Antibody Fv variants against ribosomal protein uS19

The target was small ribosomal subunit protein uS19 from Brachyspira hyodysenteriae.

Target sequence: MSRSIKKGPFVDKNLFKKIQAGDNKHQIKTYSRASTIIPEMIGFTINVHNGKTFVAVYIQENMIGHKLGEFAPTRKFISHAGAAKVGKK

Starting Fv: VH: QVQLVQSGAEVKKPGSSVKVSCKASGGTFKYASFSWVRQAPGQGLEYLGYIGDLYGLARYNQKFKGRVTITADKSTSTAYMELSSLRSEDTAVYYCARSILDVATGKSSNYWGQGTMVTVSS VL: DVVMTQSPLSLPVTLGQPASISCRSSQSLDGGFGESGLYWFQQRPGQSPRRLIYKGSTLDSGVPDRFSGSGSGTDFTLKISRVEAEDVGVYYCMQSYKWPRTFGQGTKLEIK

A model of the two together, with the target as the first chain:
Amino acid sequence: MSRSIKKGPFVDKNLFKKIQAGDNKHQIKTYSRASTIIPEMIGFTINVHNGKTFVAVYIQENMIGHKLGEFAPTRKFISHAGAAKVGKK
Amino acid sequence: QVQLVQSGAEVKKPGSSVKVSCKASGGTFKYASFSWVRQAPGQGLEYLGYIGDLYGLARYNQKFKGRVTITADKSTSTAYMELSSLRSEDTAVYYCARSILDVATGKSSNYWGQGTMVTVSS
Amino acid sequence: DVVMTQSPLSLPVTLGQPASISCRSSQSLDGGFGESGLYWFQQRPGQSPRRLIYKGSTLDSGVPDRFSGSGSGTDFTLKISRVEAEDVGVYYCMQSYKWPRTFGQGTKLEIK
């Protein structure tokens, strides 16, 4: 799919500037959970706010096309998939 | 289907630069990139860097300390890799590769050029 | 950089028999919620590399299902269930978890 109903890949302007600067010598932080992960972000660690804290998200190729917020859940980590756990349906 | 055609072999002297081109069919994609990989004779593969299609931002392996420049021309669907201050250990086949992600299915496609031999000698 | 170590470096195999290639990373390749950042490539004699597997275990289009990838963390395996003559070549793992991407040193598969 070359286009989404949200007019293609949205990237927060401040986040884009940090990626465009290149080397992530400084910690990259963002509140933009709605930003789409693009190929230019691969290999960066982006700290994404989840409403309470910044969650470090290391950008991998399989994340492209997803939104940053998908990898910084609003609950503590590991229970995000509770509905998928065996024995709980 | 995507085909990648690279420029021809080059023989260079130490200290000079080389620029290898890679022309792709199929145009520009939002979730695609060109990558550059090299292989010295009888050796393994080494990743140089990549450039994204939509925004044209490149990322480089720091091993080359700024000797590598990767650019692209969207109008011709051509990526370029320039390696400066050549040394004898830069003698290698240089490959371009293209990755294209279909976000609707999550499937990735990966295509490789035929390689460009760059020989650095006096 | 993340160091990728393959074993064995040379793998003679009888036609029709299984083959297994190991790849170990110097750092974990698990990113939490995602698939591993591990990829497998094949390079037949005289040819360009060809991606076989991406995201740790997903076969590329056109790759026979006798190939499979598995593993997590630091230990990954490429398996060929029944080796065919066309499988001769060098196999490389690559990590895309930490920049820069790095390859293993290669495993040469030969028919004995």

All structures and binding changes here were predicted by computation, not observed in experiments.

The first mutant was heavy A104→L (numbering runs sequentially along each chain), and the modeled complex suggested looser binding than for the parent, meaning the best design so far. The alanine in CDR-H3 only grazed target M1. With leucine there was no reliable pose, so the contacts could not explain the loss. Alanine stayed.

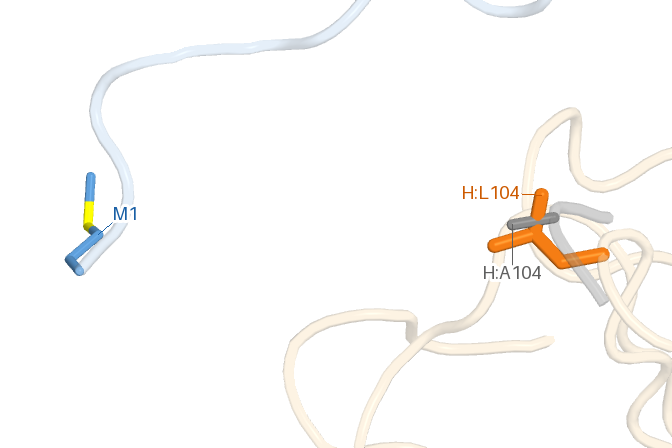
Heavy A104→L beside target M1, with the old side chain in gray, the new one in orange and target residues in blue. In every panel, a dashed line is a polar contact in that particular model; the discussion ignores those that don't recur across predictions.

The mutant combining heavy L101→H with light K98→I was predicted to enhance affinity, and it became the parent. In CDR-H3, leucine had packed against target I64. Histidine kept that contact while also packing against and hydrogen bonding to target E61, and nearby heavy V103 settled against target I64. In CDR-L3, the lysine had rested on target Y58, whereas isoleucine found no lasting partner. A ring that can donate a hydrogen bond to a carboxylate seemed the likelier source of the gain, but neither substitution was tested alone.

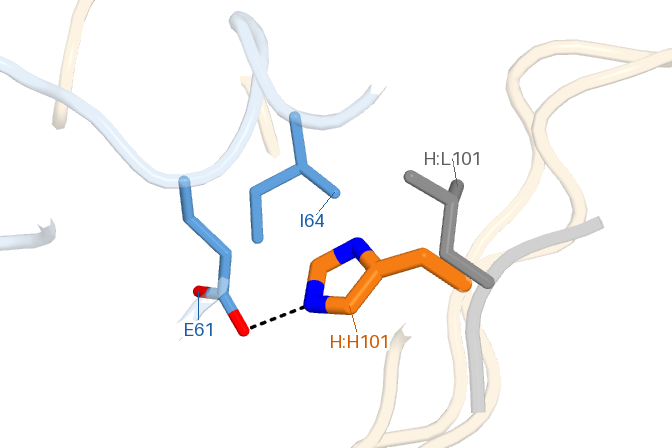
Heavy L101→H with target E61 and I64.

The computed effect of heavy A32→L was weaker binding than the parent's, so it was dropped. Both side chains at this CDR-H1 position only brushed target P39, but the pose moved. Light R51 gained a salt bridge to target E61, while light Y39 lost its packing on that glutamate and heavy V103 came away from target I64. The added bulk may have disturbed how the loops sat without supplying a useful contact itself.

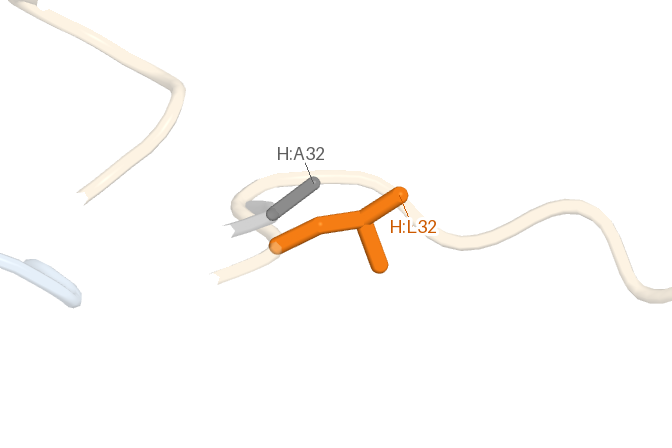
Heavy A32→L, with no target residue near enough to be drawn.

Once heavy V103→L was made, the Fv was expected to hold the target more loosely than the parent did. Valine and leucine both lay against target I64 and G65, so the contacts gave no clear reason. Possibly the shorter, beta-branched valine fitted this part of CDR-H3 better, and it was retained.

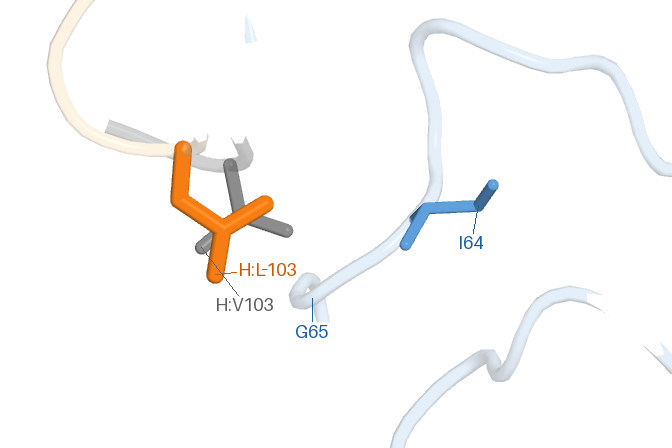
Heavy V103→L with target I64 and G65, the old binder superposed on the new pose.

Taking on heavy G52→Y and light Y97→Q together resulted in a large predicted loss of binding. The glycine in CDR-H2 had sat at the edge of contact with target E40, and the tyrosine in CDR-L3 had packed against target Y58 and Q60. The mutant could not be placed with confidence. Crowding at the glycine site and loss of aromatic packing were both plausible, but the pair could not separate them. Neither was kept.

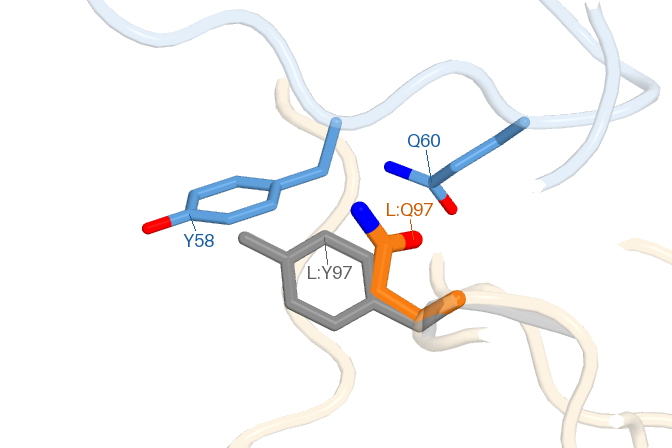
Light Y97→Q with target Y58 and Q60, the mutant superposed on the parent's pose.

The computed verdict on heavy Y55→N was sharply reduced binding, and the parent stood. This CDR-H2 tyrosine had packed against target F16 and I38, and the asparagine mutant gave no dependable pose. A short polar amide presumably could not cover that hydrophobic patch as the aromatic ring had.

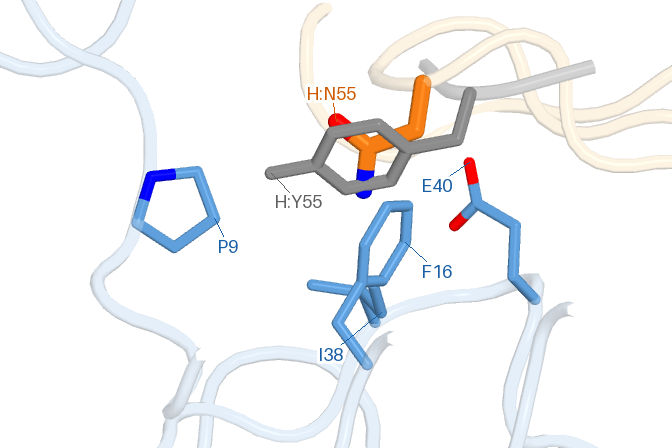
Heavy Y55→N with target P9, F16, I38 and E40.

For heavy Y50→W, modeling suggested binding about equal to the parent's. The CDR-H2 tyrosine had hydrogen bonded to the backbone of target E40 and I42 and leaned on E40. Tryptophan gave up those bonds and packed against target P39, E40 and I42. Either the broader packing compensated or the hydrogen bonds had been worth little. The substitution was not carried forward.

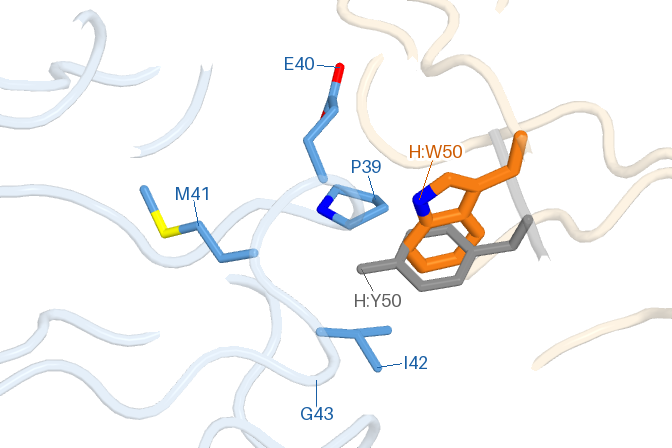
Heavy Y50→W with the target stretch from P39 to G43.

The heavy R59→Y mutant came out as affinity-lowering in the prediction and was set aside. The arginine in CDR-H2 had donated a hydrogen bond to the backbone of target I42 and lain against target F44. No trustworthy pose emerged with tyrosine. A reasonable inference was that a rigid ring could not match the reach of a long, flexible side chain with donors at its tip.

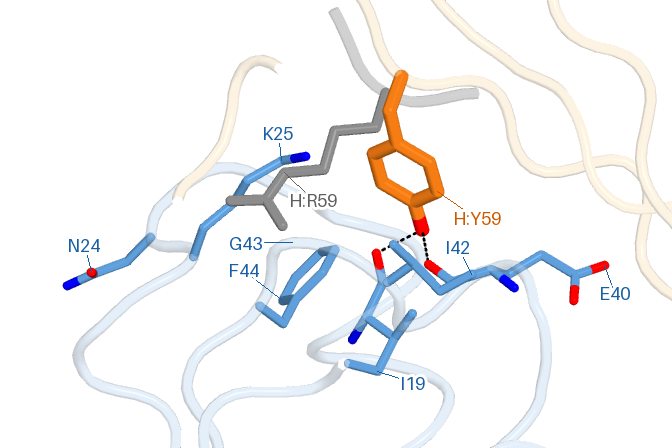
Heavy R59→Y with target residues including E40, I42, G43 and F44.

The combined effect of heavy G56→P and heavy L57→I was predicted binding comparable to the parent's, and neither was adopted. Isoleucine covered the same target residues as leucine, namely F16, I19, Q20 and E40. Next door in CDR-H2, glycine had skimmed target E40 and proline skimmed target Q20. Elsewhere, heavy K30 picked up target P9 while light Y97 let go of target Y58. Swapping one aliphatic isomer for another apparently preserved what mattered, although offsetting effects could not be excluded.

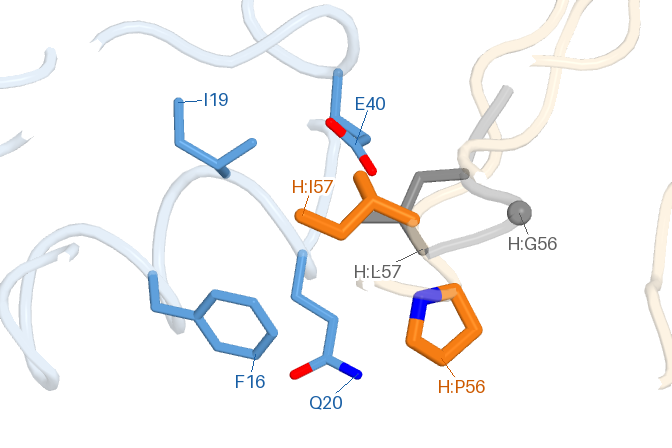
Heavy G56→P and L57→I with target F16, I19, Q20 and E40.

With heavy V103→W in place, the Fv was expected to grip far more loosely than the parent. Valine had fitted against target I64 and G65, while tryptophan yielded no convincing pose. Together with the leucine result, this suggested limited room, since the larger replacement cost more. Valine stayed again.

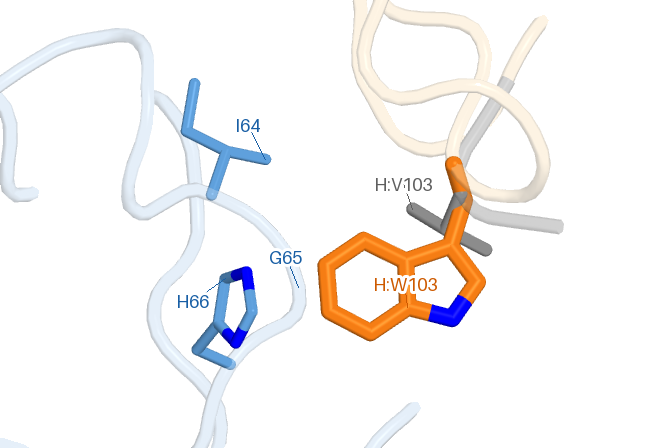
Heavy V103→W with target I64, G65 and H66.

Giving the Fv heavy Y50→L resulted in a predicted improvement in binding, and this mutant became the parent. Leucine lost the tyrosine's hydrogen bonds to the target backbone and made only glancing contact with target P39 and E40. However, heavy R59 now packed on target E40 and hydrogen bonded to its backbone. Some packing also disappeared: heavy H101 on target E61, heavy V103 on target I64, and light Y97 on target Y58. The smaller residue may have let the arginine reach the target backbone more favorably, which would also fit the lack of gain with bulky tryptophan.

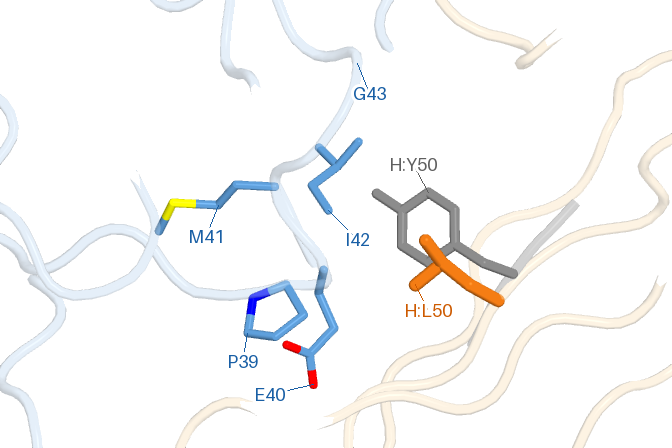
Heavy Y50→L with target P39, E40, M41, I42 and G43.

The verdict on heavy L50→Y paired with light S36→N was reduced predicted binding, so the parent was unchanged. Tyrosine recovered its hydrogen bonds to the backbone of target E40 and I42, and heavy R59 lost its hold on E40. Heavy Y31 also traded target T36 for P39. In CDR-L1, serine had scarcely reached target Q60 and N62, whereas asparagine packed against N62. The result fitted the idea that the tyrosine and arginine competed for one stretch of the target, though a contribution from the light substitution remained possible.

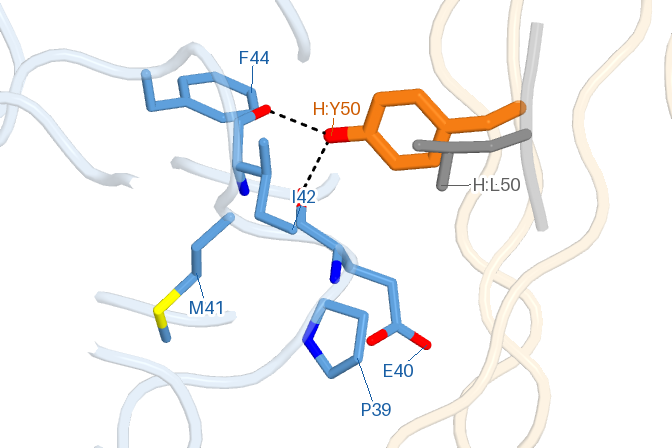
Heavy L50→Y with target P39, E40, M41, I42 and F44.

The modeled complex for heavy Y31→A pointed to much looser binding than the parent's. This CDR-H1 ring had spanned target P9, T36, I64 and G65, and alanine retained only a faint contact with I64. New contacts appeared in CDR-H2, with the backbone of heavy G52 bonding to target E40, heavy Y55 meeting target V11 and heavy L57 meeting target I19. They evidently did not replace a ring that bridged several target loops, and the tyrosine was kept.

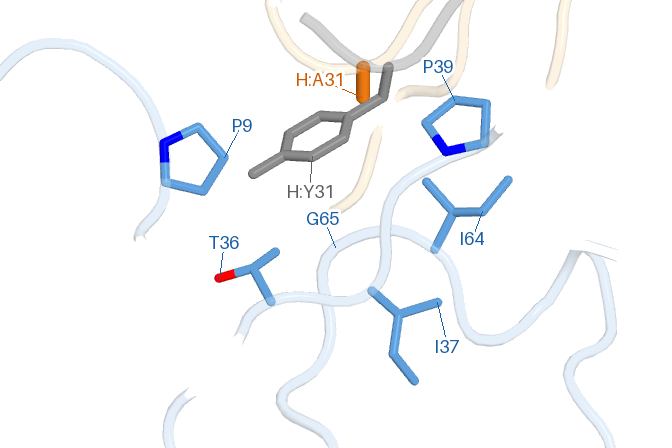
Heavy Y31→A with target residues including P9, T36, I64 and G65.

The heavy G52→H mutant was computed to be strongly affinity-lowering and was discarded. Where glycine had hardly met target E40, histidine packed against target P39 and E40, and the pose changed. Heavy Y31 left target T36 and G65 for P39, heavy L54 reached target I38, and heavy Y55 exchanged a hydrogen bond to the backbone of target P9 for one from its own backbone to target E40. A ring here probably pushed the Fv out of a better arrangement, consistent with the earlier double mutant that put tyrosine at this position.

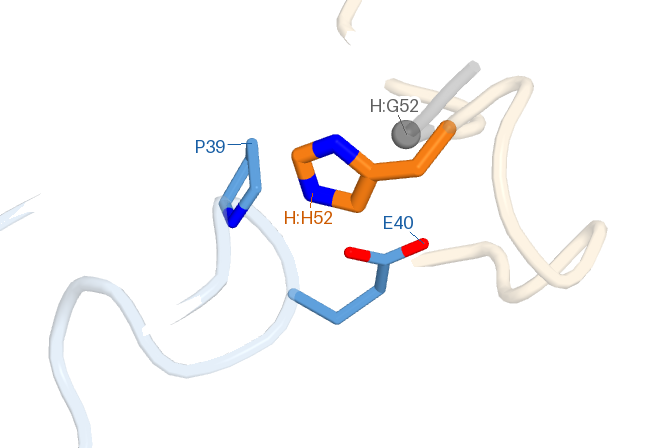
Heavy G52→H with target P39 and E40.

The joint effect of light S36→N, light S96→D and light I98→K was improved predicted binding, and all three were carried forward. In a shifted pose, light N36 made a backbone hydrogen bond to target N62, which serine had only brushed. In CDR-L3, light S96 had just grazed target I42 and I59. The aspartate packed on target Q60, bonded to it through its own backbone, and hydrogen bonded to the backbone of target E61, despite lying near that residue's like charge. The restored light K98 lightly touched target Y58, where isoleucine had lacked a steady contact.

Across the interface, heavy L50 now packed on target I42. Heavy Y55 gained packing and a backbone hydrogen bond with target E40 while losing its bond to target P9, and heavy R59 released target E40. That arginine contact was therefore not essential to a good design. The new hydrogen bonds along target Q60 to N62 offered a plausible reason for the gain, but no single substitution could be credited.

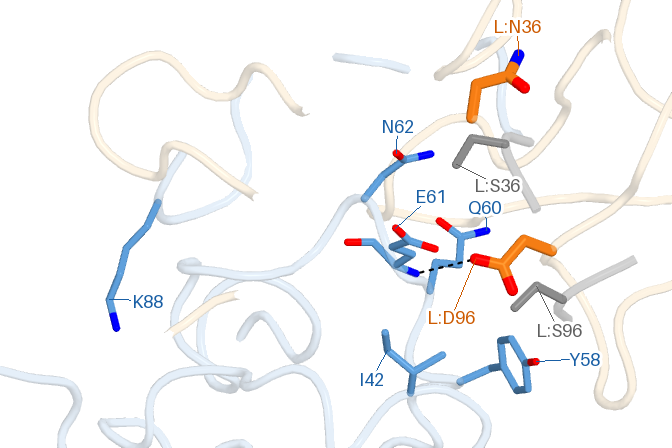
Light S96→D and S36→N with target residues including I42, Y58, Q60, E61 and N62.

That mutant was the best design overall, with predicted binding far better than the starting Fv's and a moderately confident interface. It differed from the start by heavy Y50→L, heavy L101→H, light S36→N and light S96→D.

Final Fv: VH: QVQLVQSGAEVKKPGSSVKVSCKASGGTFKYASFSWVRQAPGQGLEYLGLIGDLYGLARYNQKFKGRVTITADKSTSTAYMELSSLRSEDTAVYYCARSIHDVATGKSSNYWGQGTMVTVSS VL: DVVMTQSPLSLPVTLGQPASISCRSSQSLDGGFGENGLYWFQQRPGQSPRRLIYKGSTLDSGVPDRFSGSGSGTDFTLKISRVEAEDVGVYYCMQDYKWPRTFGQGTKLEIK

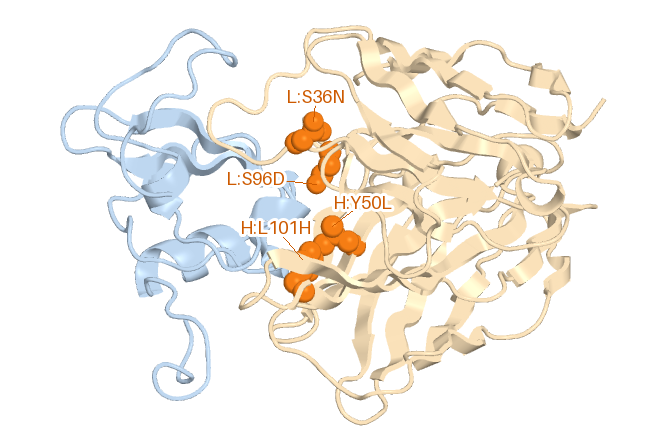
The whole final complex, with the target in pale blue, the Fv in pale orange and side chains that differ from the start as orange spheres.

For a binder to this target, the predictions favored aromatic and aliphatic cover from the heavy chain: tyrosine at heavy 31 against target P9 and I64, tyrosine at heavy 55 against target F16 and I38, and leucine or perhaps isoleucine at heavy 57 along target F16, I19 and Q20. They preferred arginine at heavy 59, reaching the backbone beside target F44, and leucine over an aromatic ring at heavy 50. Around target E61 they favored polar partners, with heavy H101 and S99 supplying hydrogen bonds and light R101 a salt bridge. Light D96 and N36 bonded along target Q60 to N62, although they, like the histidine, were only tested in combinations.

The predictions disfavored shrinking heavy Y31 or Y55 and adding bulk at heavy A32, G52, V103 or A104. At those small residues, every larger side chain tried came with weaker modeled binding, even when it made new contacts.